# Tuning an antibody against a Salmonella fimbrial protein

The target is a fimbrial protein from Salmonella: MGGRMRIKTRMGQILIGVLMVTPAFADEPVNGGTVNFTGTVINAPCILAEDSVDMNVPLGQTTVDYLNKNTNSTPVDINIHLTNCALSGAGTDGADITKAHFRFDSSAVQDNDNSVLANTVADGAQGVGVEILTSSGEIITMGSNSTPDVPLQVTSTEQTLTFQGRMVNIATINSGAPDITPGQVATNATYVITYL

The starting antibody Fv, with heavy (HC) and light (LC) chains each numbered sequentially: VH: EVQLVESGGGLVQPGGSLRLSCEASEITLSSSFMNWVRQAPGKGLEWVSIIALGDYTDYADSVKGRFTISRDNSKNTMYLQMNSLRAEDTAVYYCARLTHHLALDFWGQGTLVTVSS VL: QSVLTQPPSVSAAPGQKVTISCSGSSSIISRAVFSWYQQLPGTAPKLLIYDSSKRPSGIPDRFSGSKSGTSATLGITGLQTGDEADYYCGTGGEEAGYFVFGGGTKLTVL

The two are predicted to dock like this:
């Protein structure tokens, strides 16, 4: 969906001082450069804000005892920012676009449960995974189209769609899972949006 | 197939004690969040107690200080020790498993406790 | 008393649809998910709906769940006489180890 463009800046170096014309250094250009402008025009009803294209969501800290007691860490918001929305009349047959449908995917899912992301840190915490939740707290299944649609504000040019992330004790999911050990947790998922 | 079987219910006098058991098969209680839920005759469901991982426990206010949940992992069995029983403790007692979806997905058949003079 | 409020009874004819509501205070259910339980006469409760809207394997798709704000709804379409039962909503808070049920709703199929 989005693209990265590298901008090459050319520096023109012209030394005019080789010929003795006049001592008017203030009249002669001494530095110069090129400003290059690039961008894209896409056919989409909204644009993802830059902070939503490649997100980092810190889940914070939790303790082994807390996860043993509660199974889950306290959820942290995942805020996906839409900008430049033009939703009115943008749909099929001139209807408004009123919903966003999200599909989340990851290669890091747990073997027995596509709803839990595995910790990818080689020497990190054991016995812990990560869940993505809807704003109402429902657990999202990776690779599934069953995620509930998110209502959009048709007249808003900017809006925030909120999901949540949390750590989970995977012993309650897979009886062969190792006990929780302290360490780092990192994982990832991708998402795509279909506008309806 | 997962099975939870409660036992130990019966008739007991007010102020008495009773111990309920919940024996599990095809799930491992040491890796499960296990619960007691009760239902007084003609009434709704009431959550009573939980034993989580690491043997952390919690209780409904109505039973706190009188009831103790525990488990014996070598027998794959959960217990509810009920002391200082009152007439309002009369109920069918179910054991049930809580999942990471925060839902009670497996239930036993229940065991009846009657507290009466 | 129950912090989750359900109507005490609902009724509808066979083949019709019915909804059962479950509501609570915003402090309890702002981020909570709901589960729904069916209790047929003389039996233990059975999980019908988890994560507010998902069905366990073996539950027919005429049972549906949803959540909006501080309210959860169980929907049943194509009512059958065998659906006559007590229905409970339940939720676990963010502090795991705590669970609460609604007061229950008796469904009568007329």
């Amino acid at each position: 969906m989005g693209g990265r463009m590298r901008i090459k800046t050319r520096m023109g170096q012209i030394l005019i001082g080789v010929l003795m014309v006049t001592p008017a250094f203030a009249d002669e250009p001494v530095n110069g450069g090129t400003v290059n402008f690039t961008g894209t025009v896409i056919n989409a009803p909204c644009i993802l804000a830059e902070d939503s294209v490649d997100m980092n969501v810190p889940l914070g800290q939790t303790t082994v005892d807390y996860l043993n007691k509660n199974t889950n860490s306290t959820p942290v918001d995942i805020n996906i920012h839409l900008t430049n929305c033009a939703l009115s009349g943008a749909g099929t047959d001139g209807a408004d676009i009123t919903k966003a449908h999200f599909r989340f995917d990851s290669s890091a899912v747990q073997d027995n449960d596509n709803s839990v992301l595995a910790n990818t840190v080689a020497d990190g915490a054991q016995g812990v995974g990560v869940e993505i939740l809807t704003s109402s707290g429902e657990i999202i299944t990776m690779g599934s189209n069953s995620t509930p649609d998110v209502p959009l504000q048709v007249t808003s040019t900017e809006q925030t769609l909120t999901f949540q992330g949390r750590m989970v004790n995977i012993a309650t999911i897979n009886s062969g899972a190792p006990d929780i050990t302290p360490g780092q947790v990192a994982t990832n998922a991708t998402y795509v949006i279909t506008y309806l | 197939e997962v099975q939870l079987v409660e036992s130990g219910g019966g008739l007991v006098q007010p102020g008495g004690s009773l111990r309920l058991s919940c024996e599990a098969s095809e799930i491992t209680l040491s890796s499960s969040f296990m619960n007691w839920v009760r239902q007084a005759p003609g009434k709704g469901l009431e959550w009573v107690s939980i034993i989580a991982l690491g043997d952390y426990t919690d209780y409904a206010d109505s039973v706190k200080g009188r009831f103790t949940i525990s488990r014996d992992n070598s027998k794959n069995t959960m217990y509810l020790q009920m002391n200082s029983l009152r007439a309002e403790d009369t109920a069918v007692y179910y054991c049930a498993r809580l999942t990471h979806h925060l839902a009670l997905d497996f239930w036993g058949q229940g065991t009846l406790v009657t507290v009466s003079s | 008393q129950s912090v989750l409020t359900q109507p005490p009874s609902v009724s509808a004819a066979p083949g019709q649809k019915v909804t059962i509501s479950c509501s609570g205070s915003s402090s309890i259910i702002s981020r909570a998910v709901f589960s729904w339980y069916q209790q047929l006469p003389g039996t233990a409760p059975k999980l019908l709906i988890y994560d507010s809207s998902k069905r366990p394997s073996g539950i027919p798709d005429r049972f549906s769940g949803s959540k909006s704000g501080t309210s959860a709804t169980l929907g049943i379409t194509g009512l059958q006489t065998g659906d006559e039962a007590d229905y409970y909503c339940g939720t676990g808070g963010e502090e795991a180890g705590y669970f609460v049920f609604g007061g229950g709703t008796k469904l009568t199929v007329l």

All structures and binding changes here are computed predictions, and none has been checked by experiment.

## The heavy-chain loops

Trial 1 makes two HC swaps, Y56S and A103V. In the starting design, our reference, Tyr56 of CDR-H2 hydrogen-bonds to target Asp65 and lies against Asn68 and Lys69, while Ala103 has no lasting contact. Predicted affinity decreases, and the variant cannot be placed reliably on the target. Losing the broad aromatic ring is a plausible cause, though Val103 may contribute.

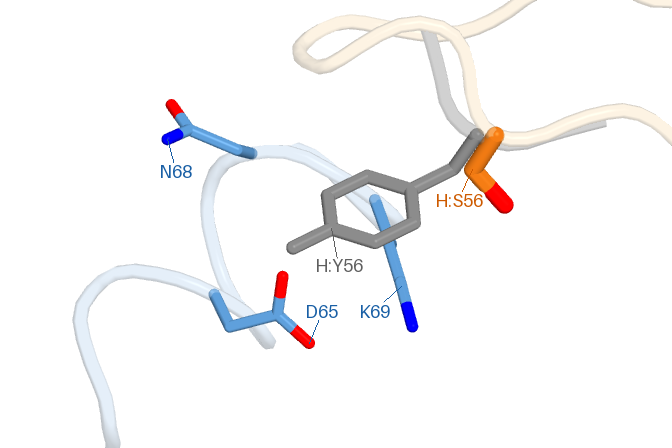
HC Y56S beside target Asp65, Asn68 and Lys69, with the old side chain gray, the new one orange and target residues blue. These views use one predicted model apiece and draw its polar contacts as dashes; the description keeps to bonds found in a majority of the models.

Trial 2 tries HC H101N in CDR-H3, where the histidine rests against target Ile139. Predicted affinity increases sharply, and this becomes the reference. Asn101 keeps the Ile139 contact and adds hydrogen bonds to target Arg166 and the backbone of Gly137. A compact amide can both donate and accept hydrogen bonds, which probably suits these partners. Elsewhere, HC Leu53 reaches target Thr172, and HC His100 gains contact with target Thr71 and a backbone hydrogen bond to Asn72.

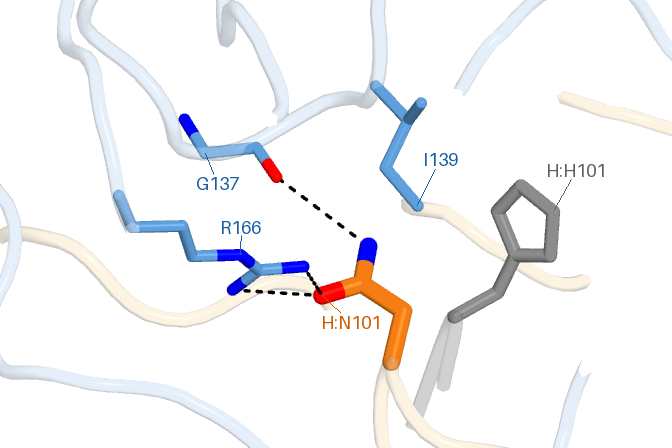
HC H101N with target Gly137, Ile139 and Arg166.

Trial 3 combines HC L53F and Y56N. Leu53 touches target Asn68 and Thr172 and shares a backbone-to-backbone hydrogen bond with Asn68, while Tyr56 covers target Asp65, Asn68 and Lys69. The result is a large decrease in predicted affinity, with no dependable binding pose. Phenylalanine may crowd its site, or asparagine may cover too little of the surface the tyrosine occupied.

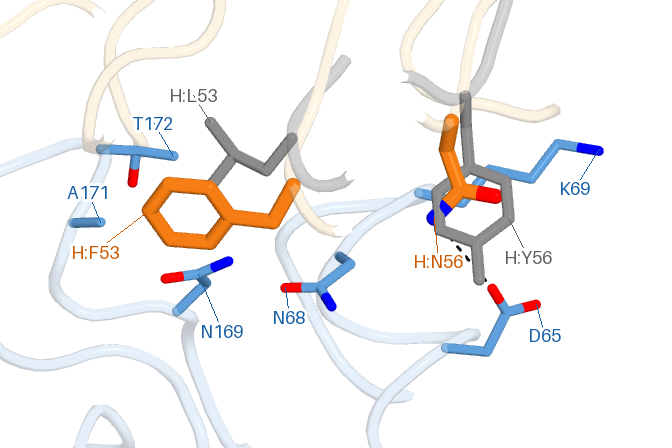
HC L53F and Y56N near target Asp65, Asn68, Lys69 and Thr172.

Trial 4 pairs HC A52S with LC D51N. Ala52 sits against target Lys69, and Asp51, in CDR-L2, only grazes target Glu138 and Ile139. Though both swaps are conservative, predicted affinity decreases steeply and the pose becomes uncertain. These modest contacts do not explain so large a loss.

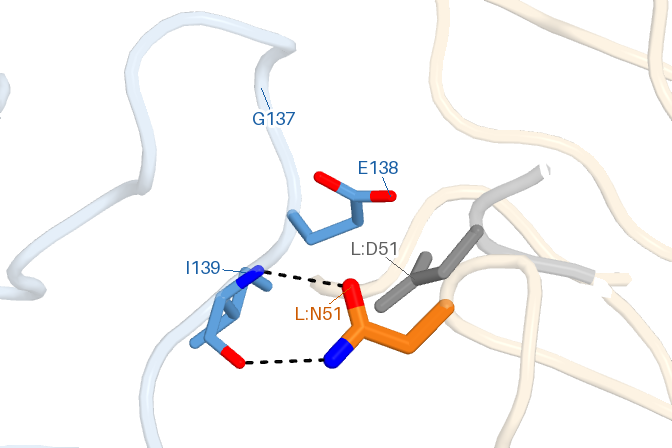
LC D51N beside target Gly137, Glu138 and Ile139.

In trial 5 the swap is HC H100Y. His100 is surrounded by target Thr71, Ile139, Val168 and Ile173, and it hydrogen-bonds to Glu131 and, through its backbone, to Asn72. Predicted affinity decreases greatly, leaving no trustworthy pose. Histidine probably fits this pocket while presenting a ring nitrogen to Glu131, a geometry the longer tyrosine would struggle to match.

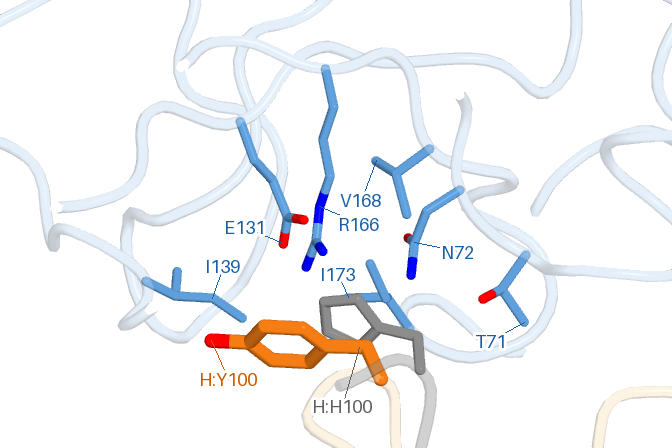
HC H100Y laid onto the reference pose, among target Thr71, Glu131, Ile139, Val168 and Ile173.

Trial 6 introduces HC F33D and N101E. Phe33 of CDR-H1 spans target Lys69, Asn70, Thr71 and Thr172, while Asn101 bonds to target Gly137 and Arg166. A large decrease in predicted affinity follows, and no clear pose emerges. Either swap could be responsible: aspartate replaces a wide nonpolar face with a charge, and glutamate, though it might attract Arg166, is longer than asparagine and lacks its side-chain hydrogen-bond donor.

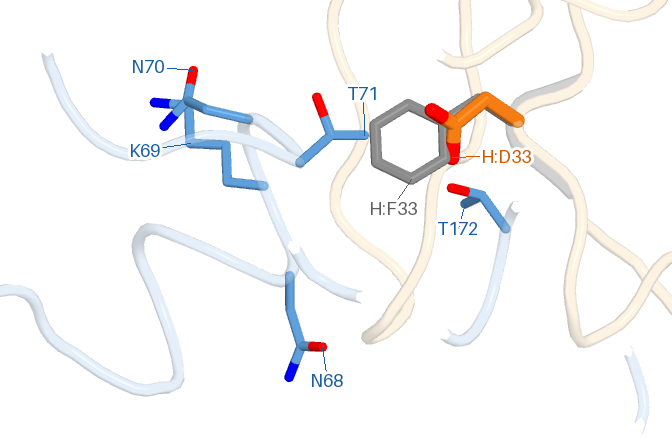
HC F33D laid onto the reference pose, by target Lys69, Asn70, Thr71 and Thr172.

## CDR-L1 and contacts across both chains

Trial 7 tests LC V33L, in CDR-L1, where valine presses against target Gly137 and Glu138. With just one added carbon, predicted affinity decreases sharply and the antibody finds no settled position. Glycine has no side chain, so the target's backbone probably comes close here and leaves little room for leucine.

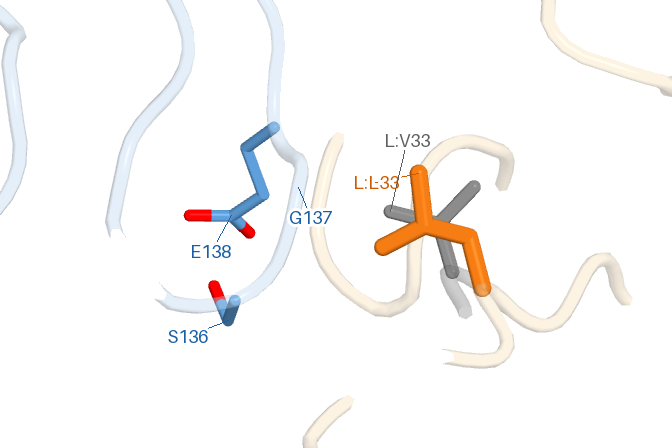
LC V33L beside target Ser136, Gly137 and Glu138.

Trial 8 takes HC N101E together with LC R31Q. Asn101 links target Gly137 and Arg166, and Arg31 forms a salt bridge with target Asp77. Predicted affinity again decreases heavily, without a reliable pose. Neutral glutamine cannot keep the salt bridge. Glu101 has now appeared in two large losses, which makes it suspect, although neither trial isolates it.

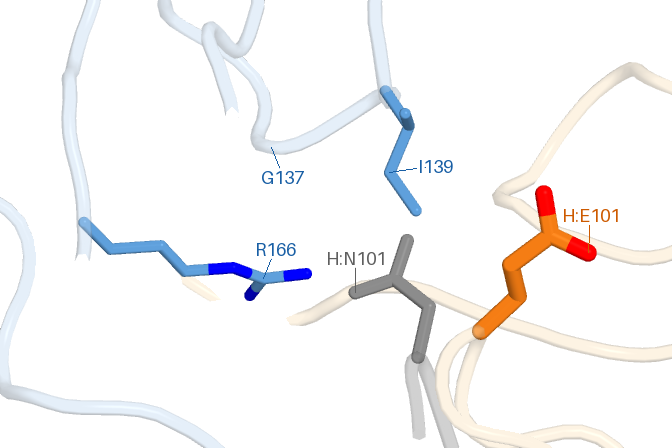
HC N101E laid onto the reference pose, near target Gly137, Ile139 and Arg166.

For trial 9, the swaps are HC S31V and LC Y98D. Ser31 touches target Ala171, while Tyr98 of CDR-L3 lies along target Lys69 and hydrogen-bonds to its backbone. The decrease in predicted affinity is large, and the placement is unresolved. Aspartate might seem a natural partner for lysine, but it probably cannot replace the ring's reach and packing. The branched Val31 could also be at fault.

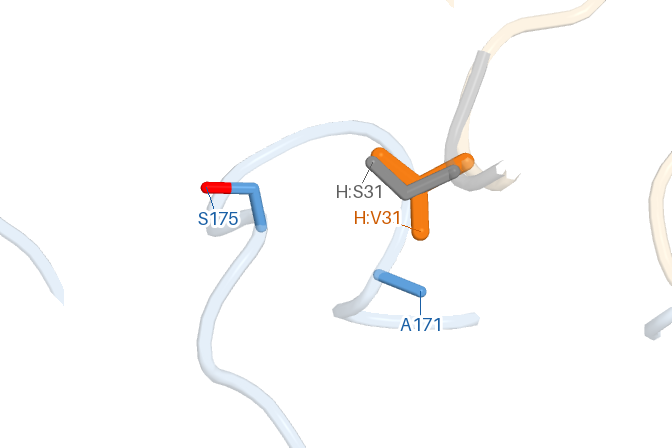
HC S31V near target Ala171 and Ser175.

Trial 10 joins HC L102N to LC V33A. Leu102 has no consistent target contact, and Val33 meets target Gly137 and Glu138. Predicted affinity increases, so both swaps enter the reference. Asn102 also makes no lasting contact, and Ala33 touches only Gly137. Meanwhile, LC Lys67 in the framework meets target Ser136 and bonds to its backbone, and LC Arg31 gains a backbone hydrogen bond to target Gln164. A smaller residue at LC 33 may let the light chain settle closer, consistent with the leucine result, but the credit belongs to the pair.

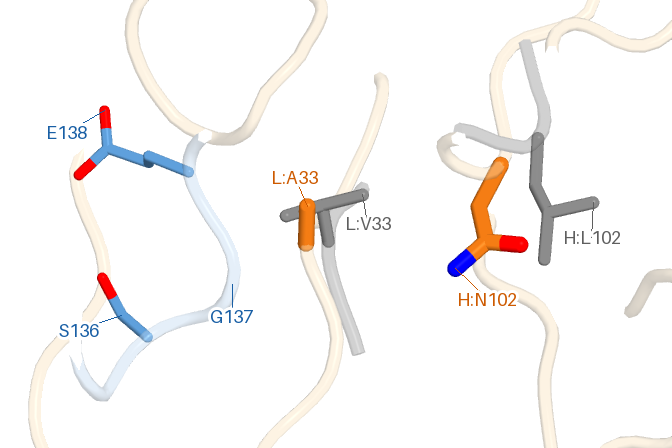
LC V33A and HC L102N, with target Ser136, Gly137 and Glu138.

## Around the target's Ser136–Ile139 loop

Trial 11 changes neighbours in CDR-L2 with LC D51H and S52N. Asp51 lies against target Glu138, and Ser52 just brushes target Ser136. Predicted affinity decreases substantially, and no convincing pose is found. Both replacements are bigger, so crowding against the target loop is one possibility.

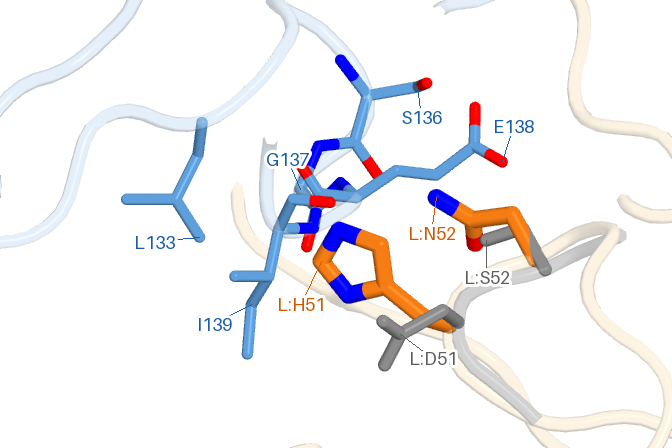
LC D51H and S52N laid onto the reference pose, along target Ser136 to Ile139.

Trial 12 brings in HC S31N and LC A32T. Both old residues make only glancing contact, Ser31 with target Ala171 and Thr172, and Ala32 with target Ser136 and Gly137. An increase in predicted affinity makes this the new reference. Asn31 rests more fully on Ala171, while Thr32 remains marginal. LC Ser52 takes over from LC Ser53 in hydrogen-bonding to target Glu138, LC Ala33 loses touch with target Gly137, and LC Arg31 loses its backbone bond to target Gln164. Asparagine's extra reach may help, but these mixed changes single out neither swap.

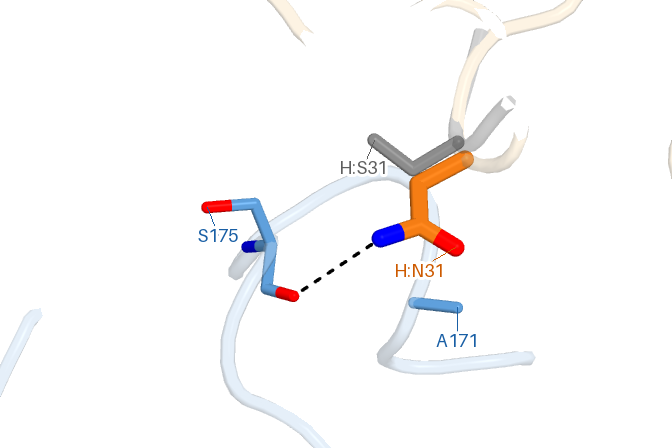
HC S31N near target Ala171 and Ser175.

Trial 13 tests LC D51H alone. In the current reference, Asp51 only skims target Glu138 and Ile139. Predicted affinity decreases sharply and the pose is again uncertain, so this swap needs no help from S52N to do harm. Asparagine here also accompanied a large loss, in trial 4. The aspartate may help shape the antibody's own loops, since its slight target contacts do not account for the effect.

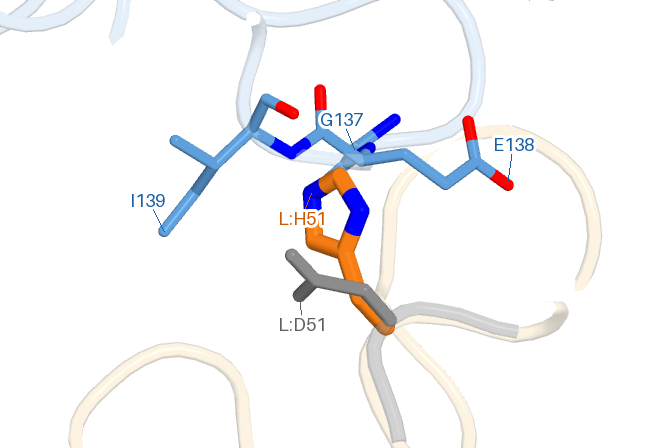
LC D51H laid onto the reference pose, beside target Gly137, Glu138 and Ile139.

## Loop positions behind the contact surface

Trial 14 reverses a charge in CDR-L3 with LC E95R, at a position with no stable target contact. Predicted affinity decreases. Arg95 makes no lasting contact either. LC Ala96 gains contact with target Asn70, but hydrogen bonds disappear between LC Tyr98 and the target's Lys69 backbone, and between LC Ser52 and target Glu138. The effect appears indirect, perhaps through a shift in the loop.

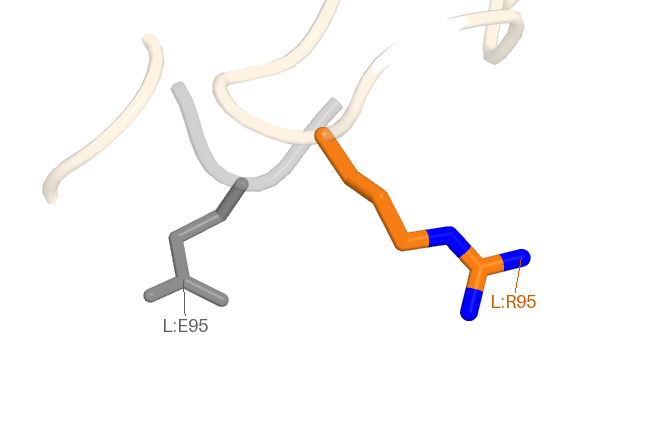
LC E95R with the old binder laid onto the new pose and no target residue near enough to draw.

Trial 15 combines LC E95R with HC T99M in CDR-H3, and neither old residue holds a contact with the target. Here too, predicted affinity decreases. The new side chains do not engage the target, HC His100 loses contact with target Thr71, and LC Tyr98 again loses its bond to target Lys69. Since E95R is unfavorable alone, methionine's own effect is unclear.

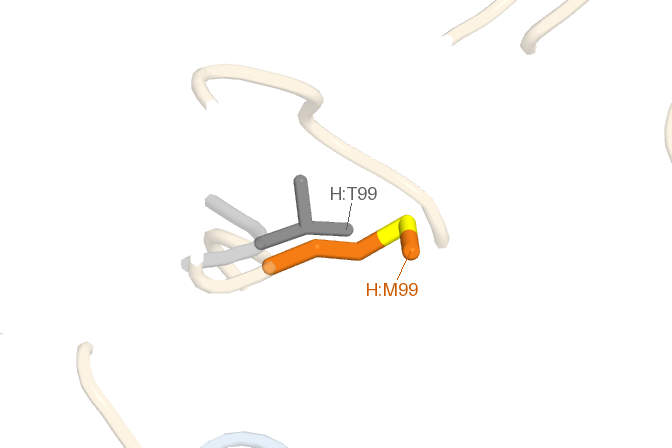
HC T99M, with no target residue close enough to show.

Trial 16 makes LC I29S in CDR-L1, where isoleucine has no regular target contact. The swap decreases predicted affinity. Ser29 forms no lasting contact, LC Arg31 gains a hydrogen bond to the backbone of target Pro75, and the bond to target Glu138 passes from LC Ser52 to Ser53. These changes do not explain the loss, though isoleucine may anchor the loop from within.

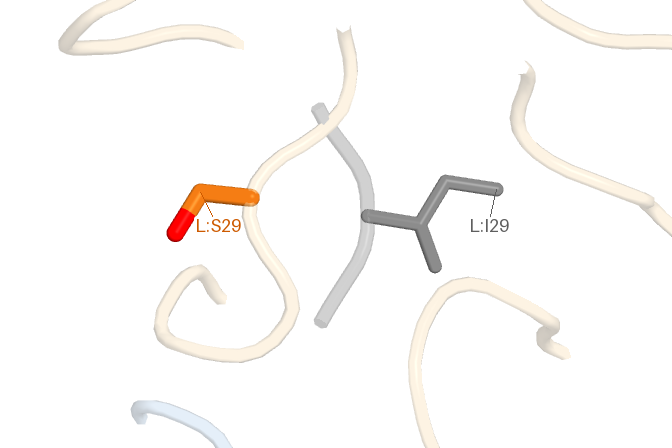
LC I29S with the old binder laid onto the new pose and no target residue within drawing range.

## CDR-H2 at the target's Asn68 and Lys69

Trial 17 applies HC A52K and L53T. Ala52 touches target Lys69, while Leu53 contacts target Asn68 and Thr172 and bonds backbone to backbone with Asn68. Predicted affinity decreases by a wide margin, despite new hydrogen bonds from Lys52 to the target's Lys69 backbone and from Thr53 to target Asn68 and Asn169. Leucine's packing and backbone pairing are gone, and HC Phe33 loses target Asn70. The new bonds probably cannot make up for the lost fit, and placing one lysine beside another may add repulsion.

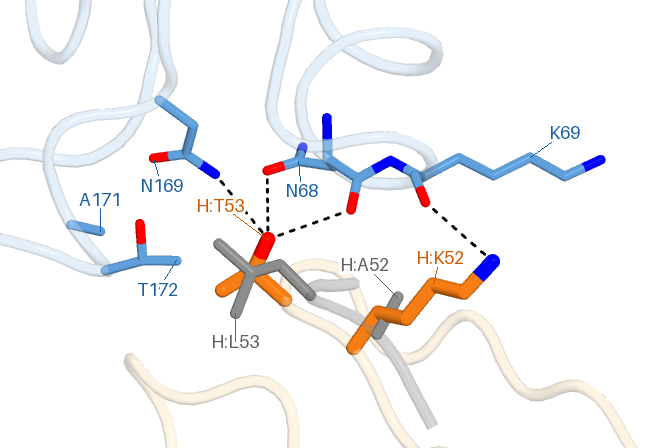
HC L53T and A52K with target Asn68, Lys69, Asn169 and Thr172.

## What this target wants

The best design is the reference from trial 12, carrying HC S31N, H101N and L102N with LC A32T and V33A. Its predicted affinity is far above that of the start, and its modelled interface is moderately confident.

Its sequence is: VH: EVQLVESGGGLVQPGGSLRLSCEASEITLSNSFMNWVRQAPGKGLEWVSIIALGDYTDYADSVKGRFTISRDNSKNTMYLQMNSLRAEDTAVYYCARLTHNNALDFWGQGTLVTVSS VL: QSVLTQPPSVSAAPGQKVTISCSGSSSIISRTAFSWYQQLPGTAPKLLIYDSSKRPSGIPDRFSGSKSGTSATLGITGLQTGDEADYYCGTGGEEAGYFVFGGGTKLTVL

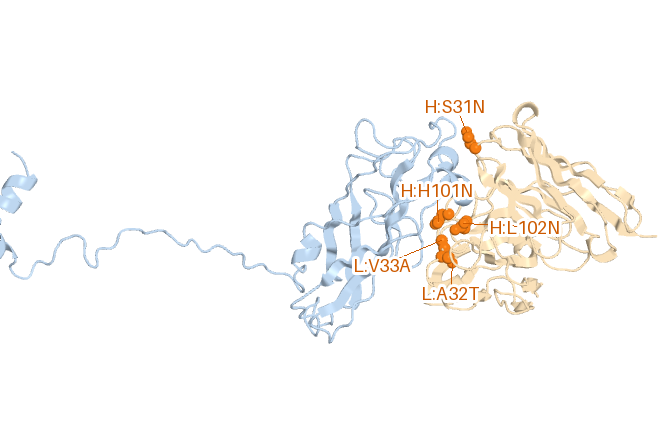
The final complex, with the target pale blue, the binder pale orange and side chains that differ from the start as orange spheres.

The predictions favor compact polar side chains in CDR-H3: histidine at HC 100, bonding to target Glu131 in a largely nonpolar pocket, and asparagine at HC 101, bridging target Gly137 and Arg166. Around target Asn68 to Thr71, they favor keeping the aromatic HC Phe33, HC Tyr56 and LC Tyr98, along with small HC Ala52 and aliphatic HC Leu53, although these were only changed in pairs. HC Asn31 covers target Ala171.

On the light chain, the favored pattern is a small residue at 33, aspartate at 51 and arginine at 31 opposite target Asp77. LC Ser52, Lys54 and Lys67 supply hydrogen bonds along the target's Ser136–Ile139 loop.

The predictions argue against extra bulk at HC 100, LC 33 or LC 51, and against trading close packing for charges or additional hydrogen bonds. They also favor retaining LC Ile29 and Glu95, which seem to matter even without touching the target.